Scientist: The target is an IrrE N-terminal-like domain-containing protein from Burkholderiales.

Target sequence: MMHAFRALPMKRAEIRVVAHNLRRSLGLEGRLWFPVLQLVEHAFPRLDKKYHFEVAEYDELGDSHGLTERDGDSVCIKIREDIYDRAYADEGRDRGTVAHEAGHYLLHARSPALHRHFGGELKSYEDPEWQAKAFQGELLVPKHLVVGMSAVDVTRECGVSYDAAEYQLKPYAAGK

Starting minibinder sequence: MPFFSDLSPEERDRRLENIMRWFEQGQITRFLAELFIRILIETGDEEQKERFRRALEEVKRRRR

Predicted complex (target, then binder):
């Protein structure tokens, strides 16, 4: 896990560029439903030989739903087994957890942390947890495709939780 | 699941151009640029794959 360190600054619009380019490169820019579990479990290992994906037992992760670990050049996304099972069954909240860890892999795991944060307020655009959550939303709820959709429609069509749909539509309605 | 079922060679080339531009402008990291190019290599035809491999090597060597 990479929280507690300052990340390279990235605002929401810059994170959207990353999510959009990922969708475009995979041929999915016109698809509402993004196969995020397939991405982390099957695509990333083919694209990065030092990347691994593991389904972890509850005893290993405890209260953590997932994490992204770096060991030298190797990176591993671990998803707790109950979360994995629900994401595999298309549950939106659990698919969000997987997207969150994909965000840590894509944005943080191959980049050095800039420096340890000491006591001051961490701006959101430097906060790795904020960035990963923004990436989760931008990847799973593509701004250009959800224009005019309700939170109920987004929940159904994008395969996210209702809370995640509301959360992501709010900045979109404000032009962000 | 198929990721690239009906992209034209022209669309793949445009995506490479965009990736290279974002990388040169500092909008994505070297790692992301390499990853996105590897996706294009996995799905391109044989002529495009060679062009994409050369672009990948350029990203590995280039300073931004």
């Amino acid at each position: 896990m990479m929280h507690a360190f300052r990340a390279l600054p990235m605002k929401r619009a810059e994170i959207r560029v990353v999510a959009h380019n990922l969708r475009r490169s995979l041929g999915l820019e016109g698809r509402l439903w993004f196969p995020v579990l397939q991405l982390v479990e099957h695509a990333f290992p083919r694209l990065d030989k030092k990347y691994h994906f593991e389904v972890a037992e509850y005893d290993e992760l405890g209260d953590s739903h997932g994490l992204t670990e770096r060991d030298g050049d190797s990176v591993c996304i671990k998803i707790r087994e109950d979360i994995y099972d629900r994401a595999y069954a298309d549950e939106g909240r659990d698919r969000g957890t997987v997207a969150h860890e994909a965000g840590h892999y894509l944005l943080h795991a191959r980049s050095p942390a800039l420096h340890r944060h000491f006591g001051g307020e961490l701006k959101s655009y430097e906060d790795p947890e904020w960035q990963a959550k923004a990436f989760q939303g931008e990847l799973l709820v593509p701004k250009h495709l959800v224009v005019g959709m309700s939170a109920v429609d987004v929940t159904r069509e994008c395969g996210v939780s209702y809370d995640a749909a509301e959360y992501q539509l709010k900045p979109y309605a404000a032009g962000k | 699941m198929p990721f690239f079922s009906d992209l034209s060679p022209e669309e793949r080339d445009r995506r490479l151009e965009n990736i290279m531009r974002w990388f040169e402008q500092g909008q994505i990291t070297r790692f992301l640029a390499e990853l996105f190019i590897r996706i294009l290599i996995e799905t391109g035809d044989e002529e495009q794959k060679e062009r994409f491999r050369r672009a990948l090597e350029e990203v590995k060597r280039r300073r931004r």

All structures and binding effects here are computed predictions, not experimental measurements.

Does F3E/L32D/F36K give the binder better affinity than the starting design has?

Colleague: No, far poorer predicted affinity. Binder F3, in a loop, lies against target L26, L28 and Q38. On binder helix 2, L32 meets target V18 and L106, and F36 meets target N21 and L22. The mutant cannot be placed reliably. Charges probably suit these largely greasy patches badly, though no single replacement can be blamed.

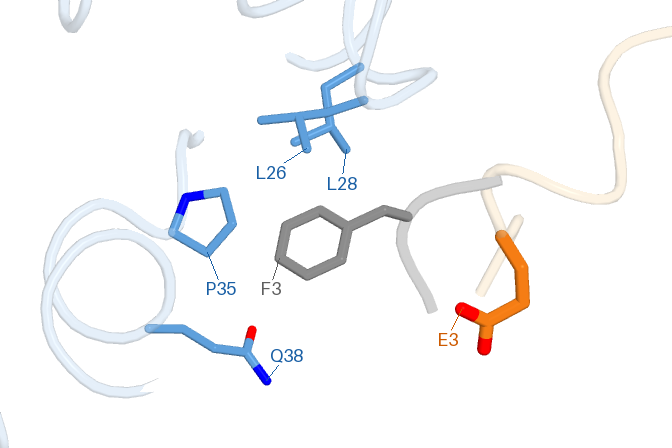
F3E overlaid on the earlier pose, with the old side chain gray, the new one orange, and target L26, L28 and Q38 blue. These views use one predicted model apiece and draw its polar contacts as dashes; a bond that most other predictions lack is treated as absent in the text.

Scientist: Can F3Y/F31M/F36L out-bind the starting design?

Colleague: No, it is predicted to fall far short. Along with positions 3 and 36, this changes binder F31, whose ring rests on target Y105, L106 and R110. Again no dependable pose emerges. The new side chains are uncharged, so shape may matter as well as greasiness.

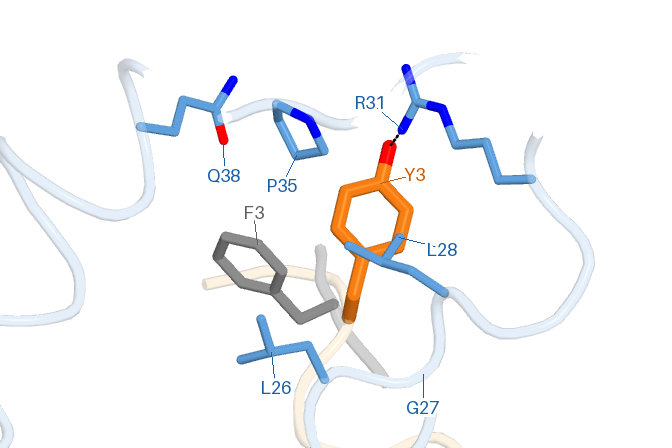
F3Y near target L26, L28 and Q38.

Scientist: What verdict would you give R15T?

Colleague: Favourable; predicted binding rises sharply, and this becomes the best design so far. On helix 1, binder R15 forms a salt bridge with target E29 and a hydrogen bond to the backbone of target R24, but sits near that arginine's positive charge. Threonine trades this for simple packing against target R24 and S25, while binder L7 gains contact with target G27. Relief from repulsion, crowding or both may explain the gain.

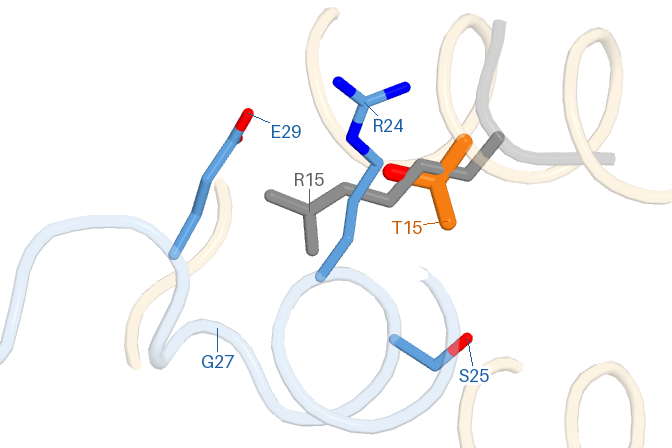
R15T beside target R24, S25, G27 and E29.

Scientist: Is T15Y an upgrade over that design?

Colleague: No, a large predicted downgrade. Tyrosine still touches target R24 and S25 and adds a hydrogen bond to target E29, so the contacts don't explain the loss. Since tyrosine is neutral too, threonine's advantage may involve its small size. T15 stays.

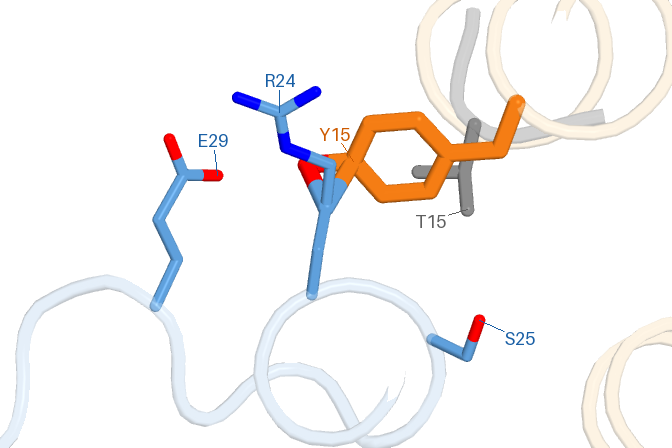
T15Y beside target R24, S25 and E29.

Scientist: Tell me whether F31Y gains or loses affinity.

Colleague: It loses a great deal of predicted affinity. The ring still meets target Y105 and R110, but leaves target L106. Tyrosine adds hydrogen bonds to target D48 and Y105, and binder M1 reaches target R46. Those bonds may not repay the lost nonpolar contact and the cost of stripping water from a hydroxyl.

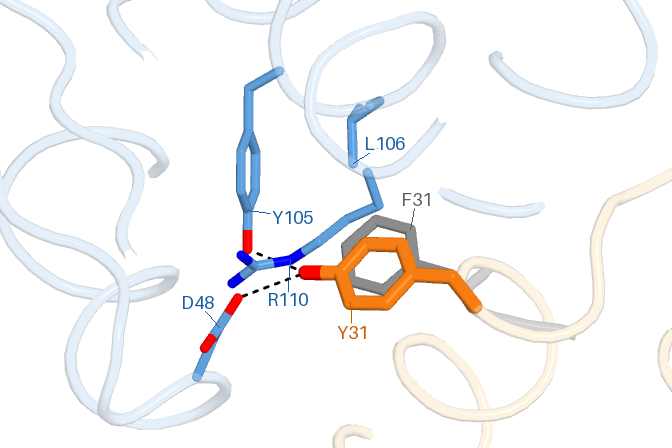
F31Y among target D48, Y105, L106 and R110.

Scientist: Does I28Q/L40V give better affinity than the best design so far?

Colleague: No, much poorer computed affinity. Binder I28, in a loop, only grazes target V17 and V18, and binder L40, on helix 2, hardly reaches target S25. Such light contacts don't explain why the mutant lacks a reliable pose. Either residue might support the binder's own fold.

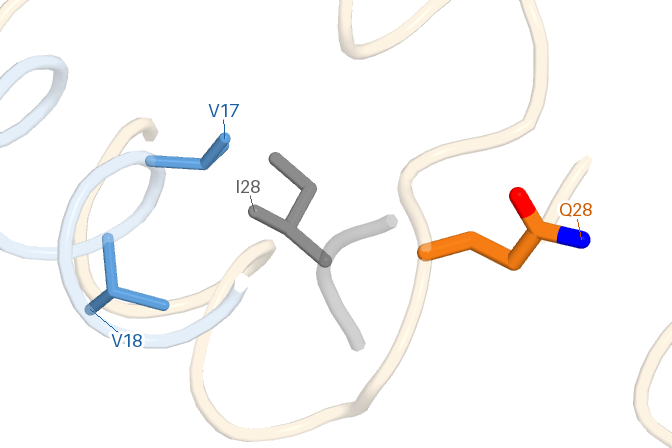
I28Q overlaid on the earlier pose near target V17 and V18.

Scientist: Can M1S/F31K/E42S out-bind the best design so far?

Colleague: No, its predicted binding falls far short, and its placement is uncertain. Binder M1 has no steady contact to lose, but the mutant removes both the F31 ring and the salt bridge from binder E42 to target R46. Lysine at 31 might also repel target R110. These effects can't be separated here.

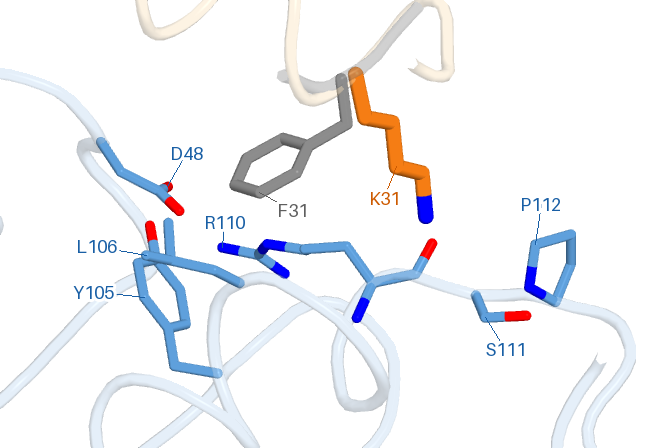
F31K overlaid on the earlier pose near target Y105, L106 and R110.

Scientist: What is your verdict on F31M alone?

Colleague: Unfavourable; modelled binding drops steeply, with no trustworthy pose. Methionine is hydrophobic but flexible, and probably cannot reproduce the flat face that phenylalanine offers target Y105, L106 and R110. This replacement could also account for the earlier F3Y/F31M/F36L result.

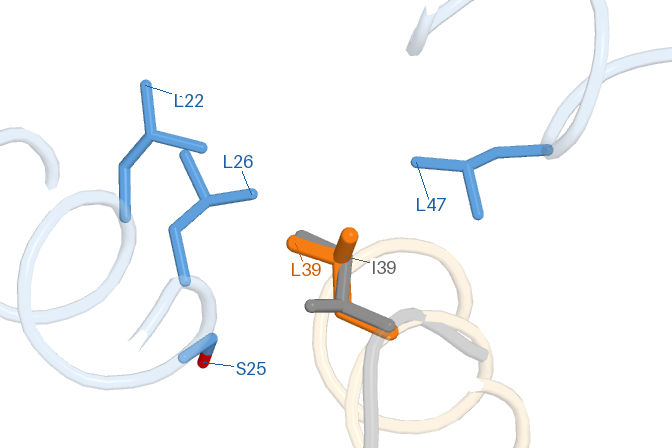
I39L from the F4L/Q27M/I39L mutant, near target L22, S25, L26 and L47.

Scientist: Is F4L/Q27M/I39L, which comes just before F31M in the series, an upgrade over the best design so far?

Colleague: No, a large predicted downgrade. Binder F4, in the opening loop, lies on target L26 and A43, whereas leucine only brushes L26. Binder Q27 skims target V17, and methionine likewise skims target M10, E14 and V17. At binder position 39, leucine keeps isoleucine's contacts with target S25, L26 and L47. Lost packing at position 4 is a plausible cause, but isn't isolated.

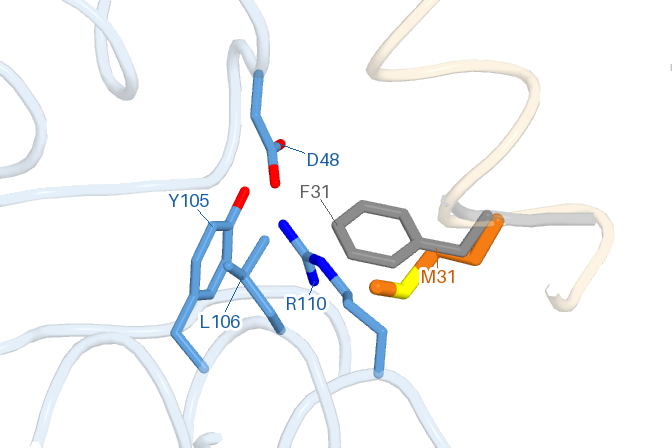
F31M overlaid on the earlier pose near target Y105, L106 and R110.

Scientist: Tell me whether R38F gains or loses affinity.

Colleague: It loses heavily in the predictions. Binder R38, on helix 2, leans on target L47, and the mutant has no convincing pose. A long, flexible side chain can touch leucine while keeping its charged tip in water, an arrangement a rigid ring probably cannot imitate.

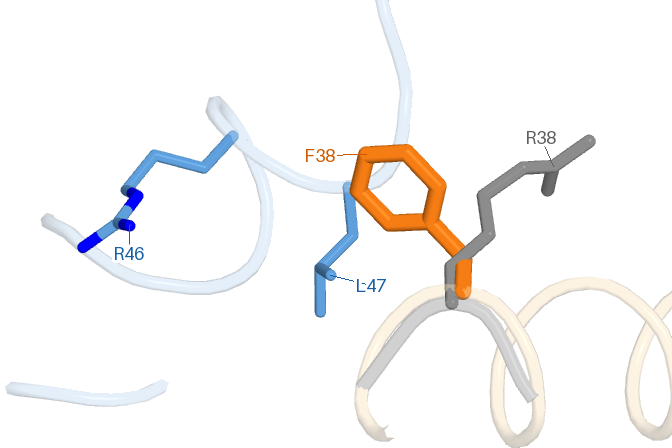
R38F overlaid on the earlier pose beside target R46 and L47.

Scientist: Does M1L/D6S improve on the affinity of the best design so far?

Colleague: Yes, predicted affinity is better, and both replacements join R15T. Neither original loop residue holds a steady contact. Binder L1 now rests on target A43, while binder S6 remains free of the target. The new nonpolar contact may help, but so might removing the aspartate's charge.

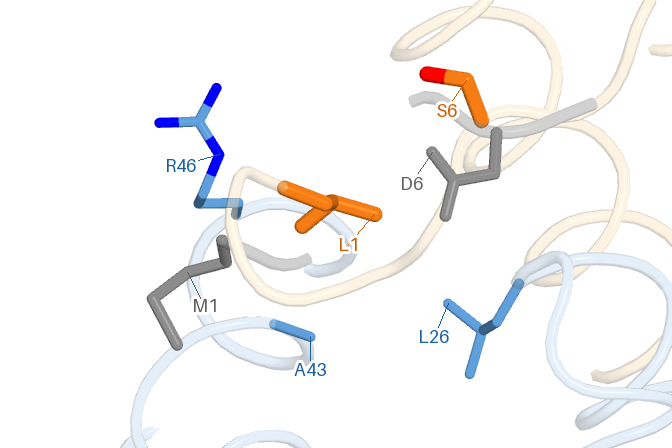
M1L/D6S near target L26, A43 and R46, with the old binder overlaid on the new pose.

Scientist: Can F31N out-bind this design?

Colleague: No, it is predicted to fall far short. Asparagine touches target R110 and hydrogen-bonds to its backbone, but gives up target Y105 and L106. Binder S6 also gains a hydrogen bond to the backbone of target G27. As with tyrosine, extra polar contacts seem a poor exchange for phenylalanine's packing.

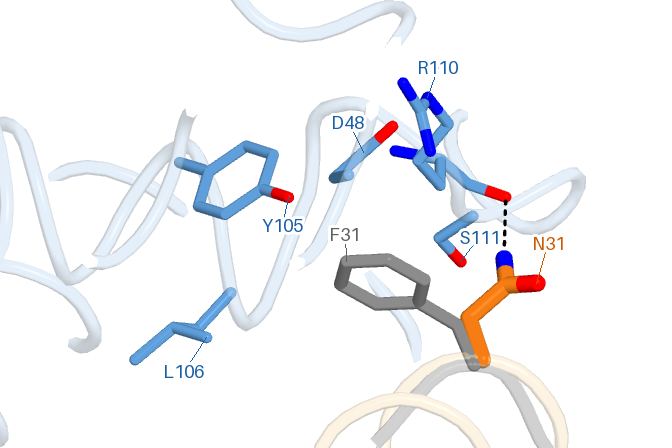
F31N among target Y105, L106 and R110.

Scientist: What verdict would you give F3I/F36Y/I39K?

Colleague: Unfavourable; predicted binding falls sharply, and the binder sits differently. Binder position 3 leaves target Q38 for a backbone hydrogen bond with target R6. Position 36 moves from target N21 and L22 to R110. Lysine at 39 abandons target S25, L26 and L47 for L8 and S111, and hydrogen-bonds to the backbone of target L107. Burying a charge between leucines is costly and might drive the shift, though the other replacements could contribute.

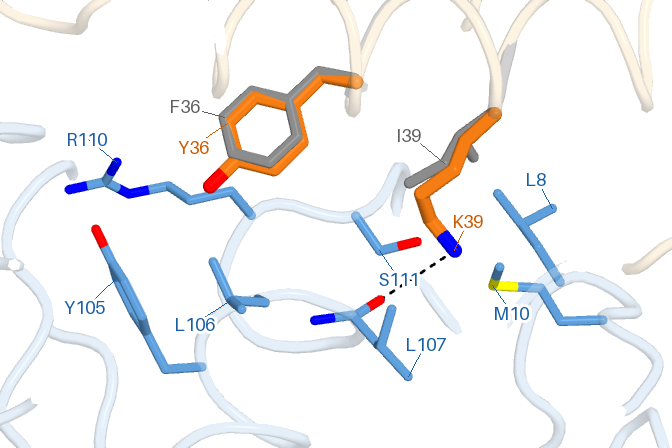
I39K and F36Y near target L8, L107, R110 and S111, with the old binder overlaid on the new pose.

Scientist: Is L32Q an upgrade over the best design so far?

Colleague: Yes, a predicted upgrade, and it is carried forward. Binder L32 contacts target V18 and L106. Glutamine keeps the V18 contact and hydrogen-bonds to the backbone of L106, while binder L35 gains contact with target F44. This site seems to suit a neutral side chain with a stem that packs and a tip that finds a backbone partner.

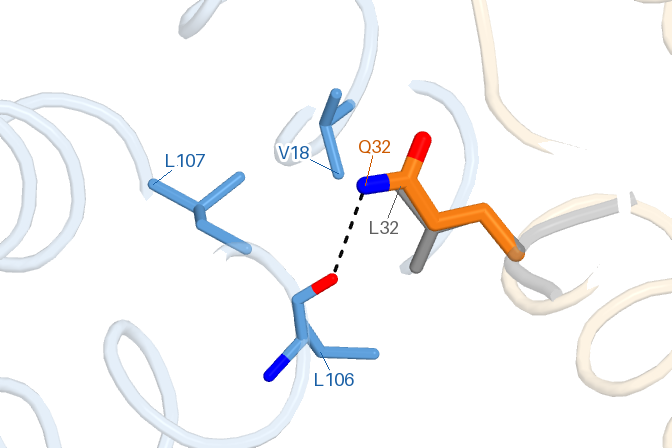
L32Q beside target V18, L106 and L107.

Scientist: Tell me whether S5G/W22L/R38K gains or loses affinity.

Colleague: It gains predicted affinity, and all three replacements are kept. Binder S5 touches target G27, whereas glycine makes a backbone-to-backbone hydrogen bond with target L26, perhaps because the loop bends more freely. On binder helix 1, leucine keeps tryptophan's contact with target V17 and adds target N21. Lysine still leans on target L47 and now hydrogen-bonds to its backbone. Elsewhere, binder F4 reaches target Q38, and binder N18 hydrogen-bonds to target N21 and touches target R24. No replacement can take the credit alone.

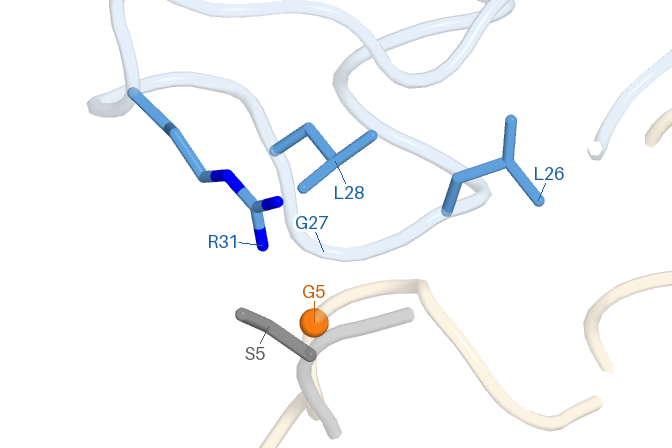
S5G beside target L26, G27 and L28.

Scientist: Does F4E/E42G give better affinity than that design?

Colleague: No, poorer predicted affinity. Binder F4 by now nestles among target L26, P35, Q38, L39 and A43, while glutamate merely grazes target L26 and L28. Glycine removes the salt bridge to target R46, and binder L22 loses target N21. Binder F3 moves onto target L26, L39 and A43, which may partly make up for the missing ring.

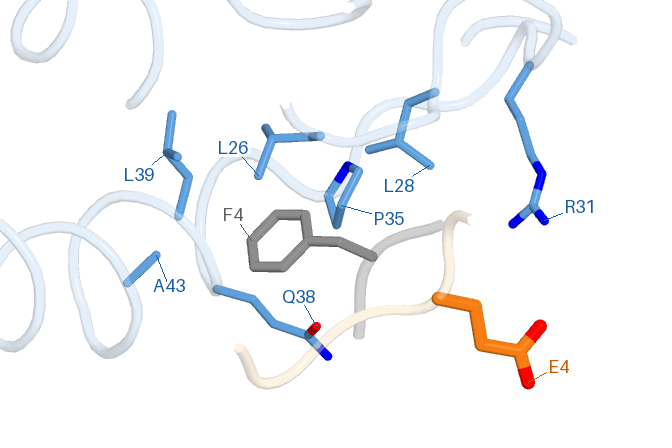
F4E near target L26, P35, Q38, L39 and A43.

Scientist: Can F3Y/R14H out-bind the best design so far?

Colleague: No, the prediction is about a tie, so neither replacement is kept. Tyrosine preserves phenylalanine's contacts with target Q38 and H42. On helix 1, histidine removes the positive charge that binder R14 holds near target R24, and scarcely touches that residue. Easing a like-charge pairing apparently doesn't guarantee a gain.

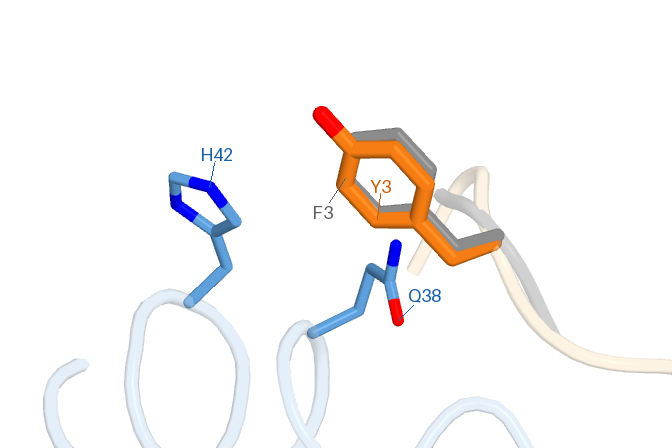
F3Y beside target Q38 and H42.

Scientist: What is your verdict on F4Q/Q32L/I39W?

Colleague: Unfavourable; computed binding goes down. Glutamine at binder position 4 holds no steady contact, and leucine at 32 touches target V18 and L106 without the hydrogen bond. Tryptophan at 39 lies against target L26, A43 and L47 and hydrogen-bonds to the backbone of target S25. Binder P2 gains target H42, and binder F3 gains target L26 and L28. Losing F4 and undoing L32Q plausibly outweigh these additions, but tryptophan's own effect is unknown.

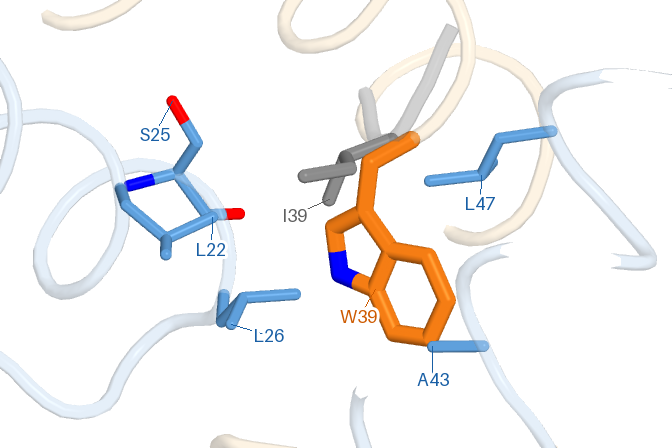
I39W among target S25, L26, A43 and L47.

Scientist: Is F3Q an upgrade over the best design so far?

Colleague: No, a sideways move in predicted binding, and F3 stays. Glutamine lets go of target Q38 and H42, while binder L1 picks up target L47. The ring at position 3 appears dispensable in this design.

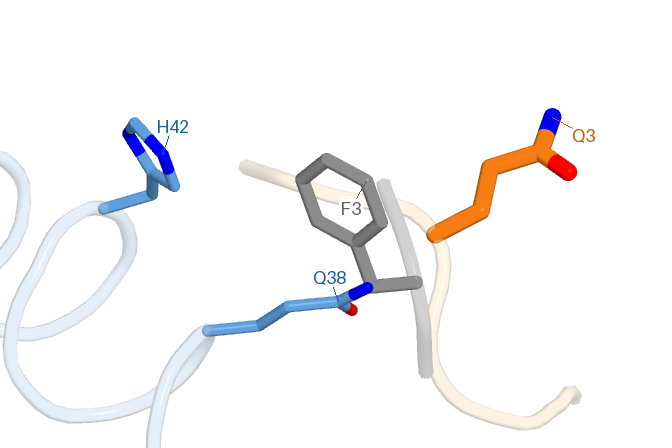
F3Q near target Q38 and H42.

Scientist: Which design is best overall?

Colleague: The one carrying M1L/S5G/R15T/W22L/L32Q/R38K. It is predicted to bind far better than the starting design, with a confidently modelled interface.

Final sequence: LPFFGSLSPEERDRTLENIMRLFEQGQITRFQAELFIKILIETGDEEQKERFRRALEEVKRRRR

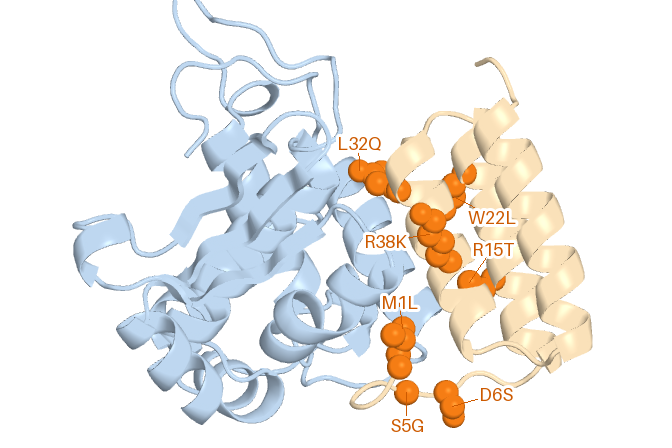
The final complex, with the target pale blue, the binder pale orange, and side chains that differ from the start as orange spheres.

Scientist: What does this target want from a binder?

Colleague: The predictions favor a largely hydrophobic face on binder helix 2. The clearest preference is phenylalanine at 31, against target Y105, L106 and R110, where tyrosine, methionine and asparagine each do far worse. Binder L35, F36 and I39 cover the patch around target L22, L26, F44 and L47, binder F4 fills the site near target L39 and A43, and binder E42 pairs with target R46. None of those five is varied alone, so their individual importance is less certain.

Around this core, the predictions favor a small threonine at binder position 15 and a glutamine at 32 that reaches the target's backbone. Binder L1, S6, G5, L22 and K38 are supported only in combinations, and position 3 is tolerant. They argue against bulky residues at 15, phenylalanine at 38 and, more tentatively, charges in the hydrophobic contacts. New hydrogen bonds seem to help most when the existing packing survives.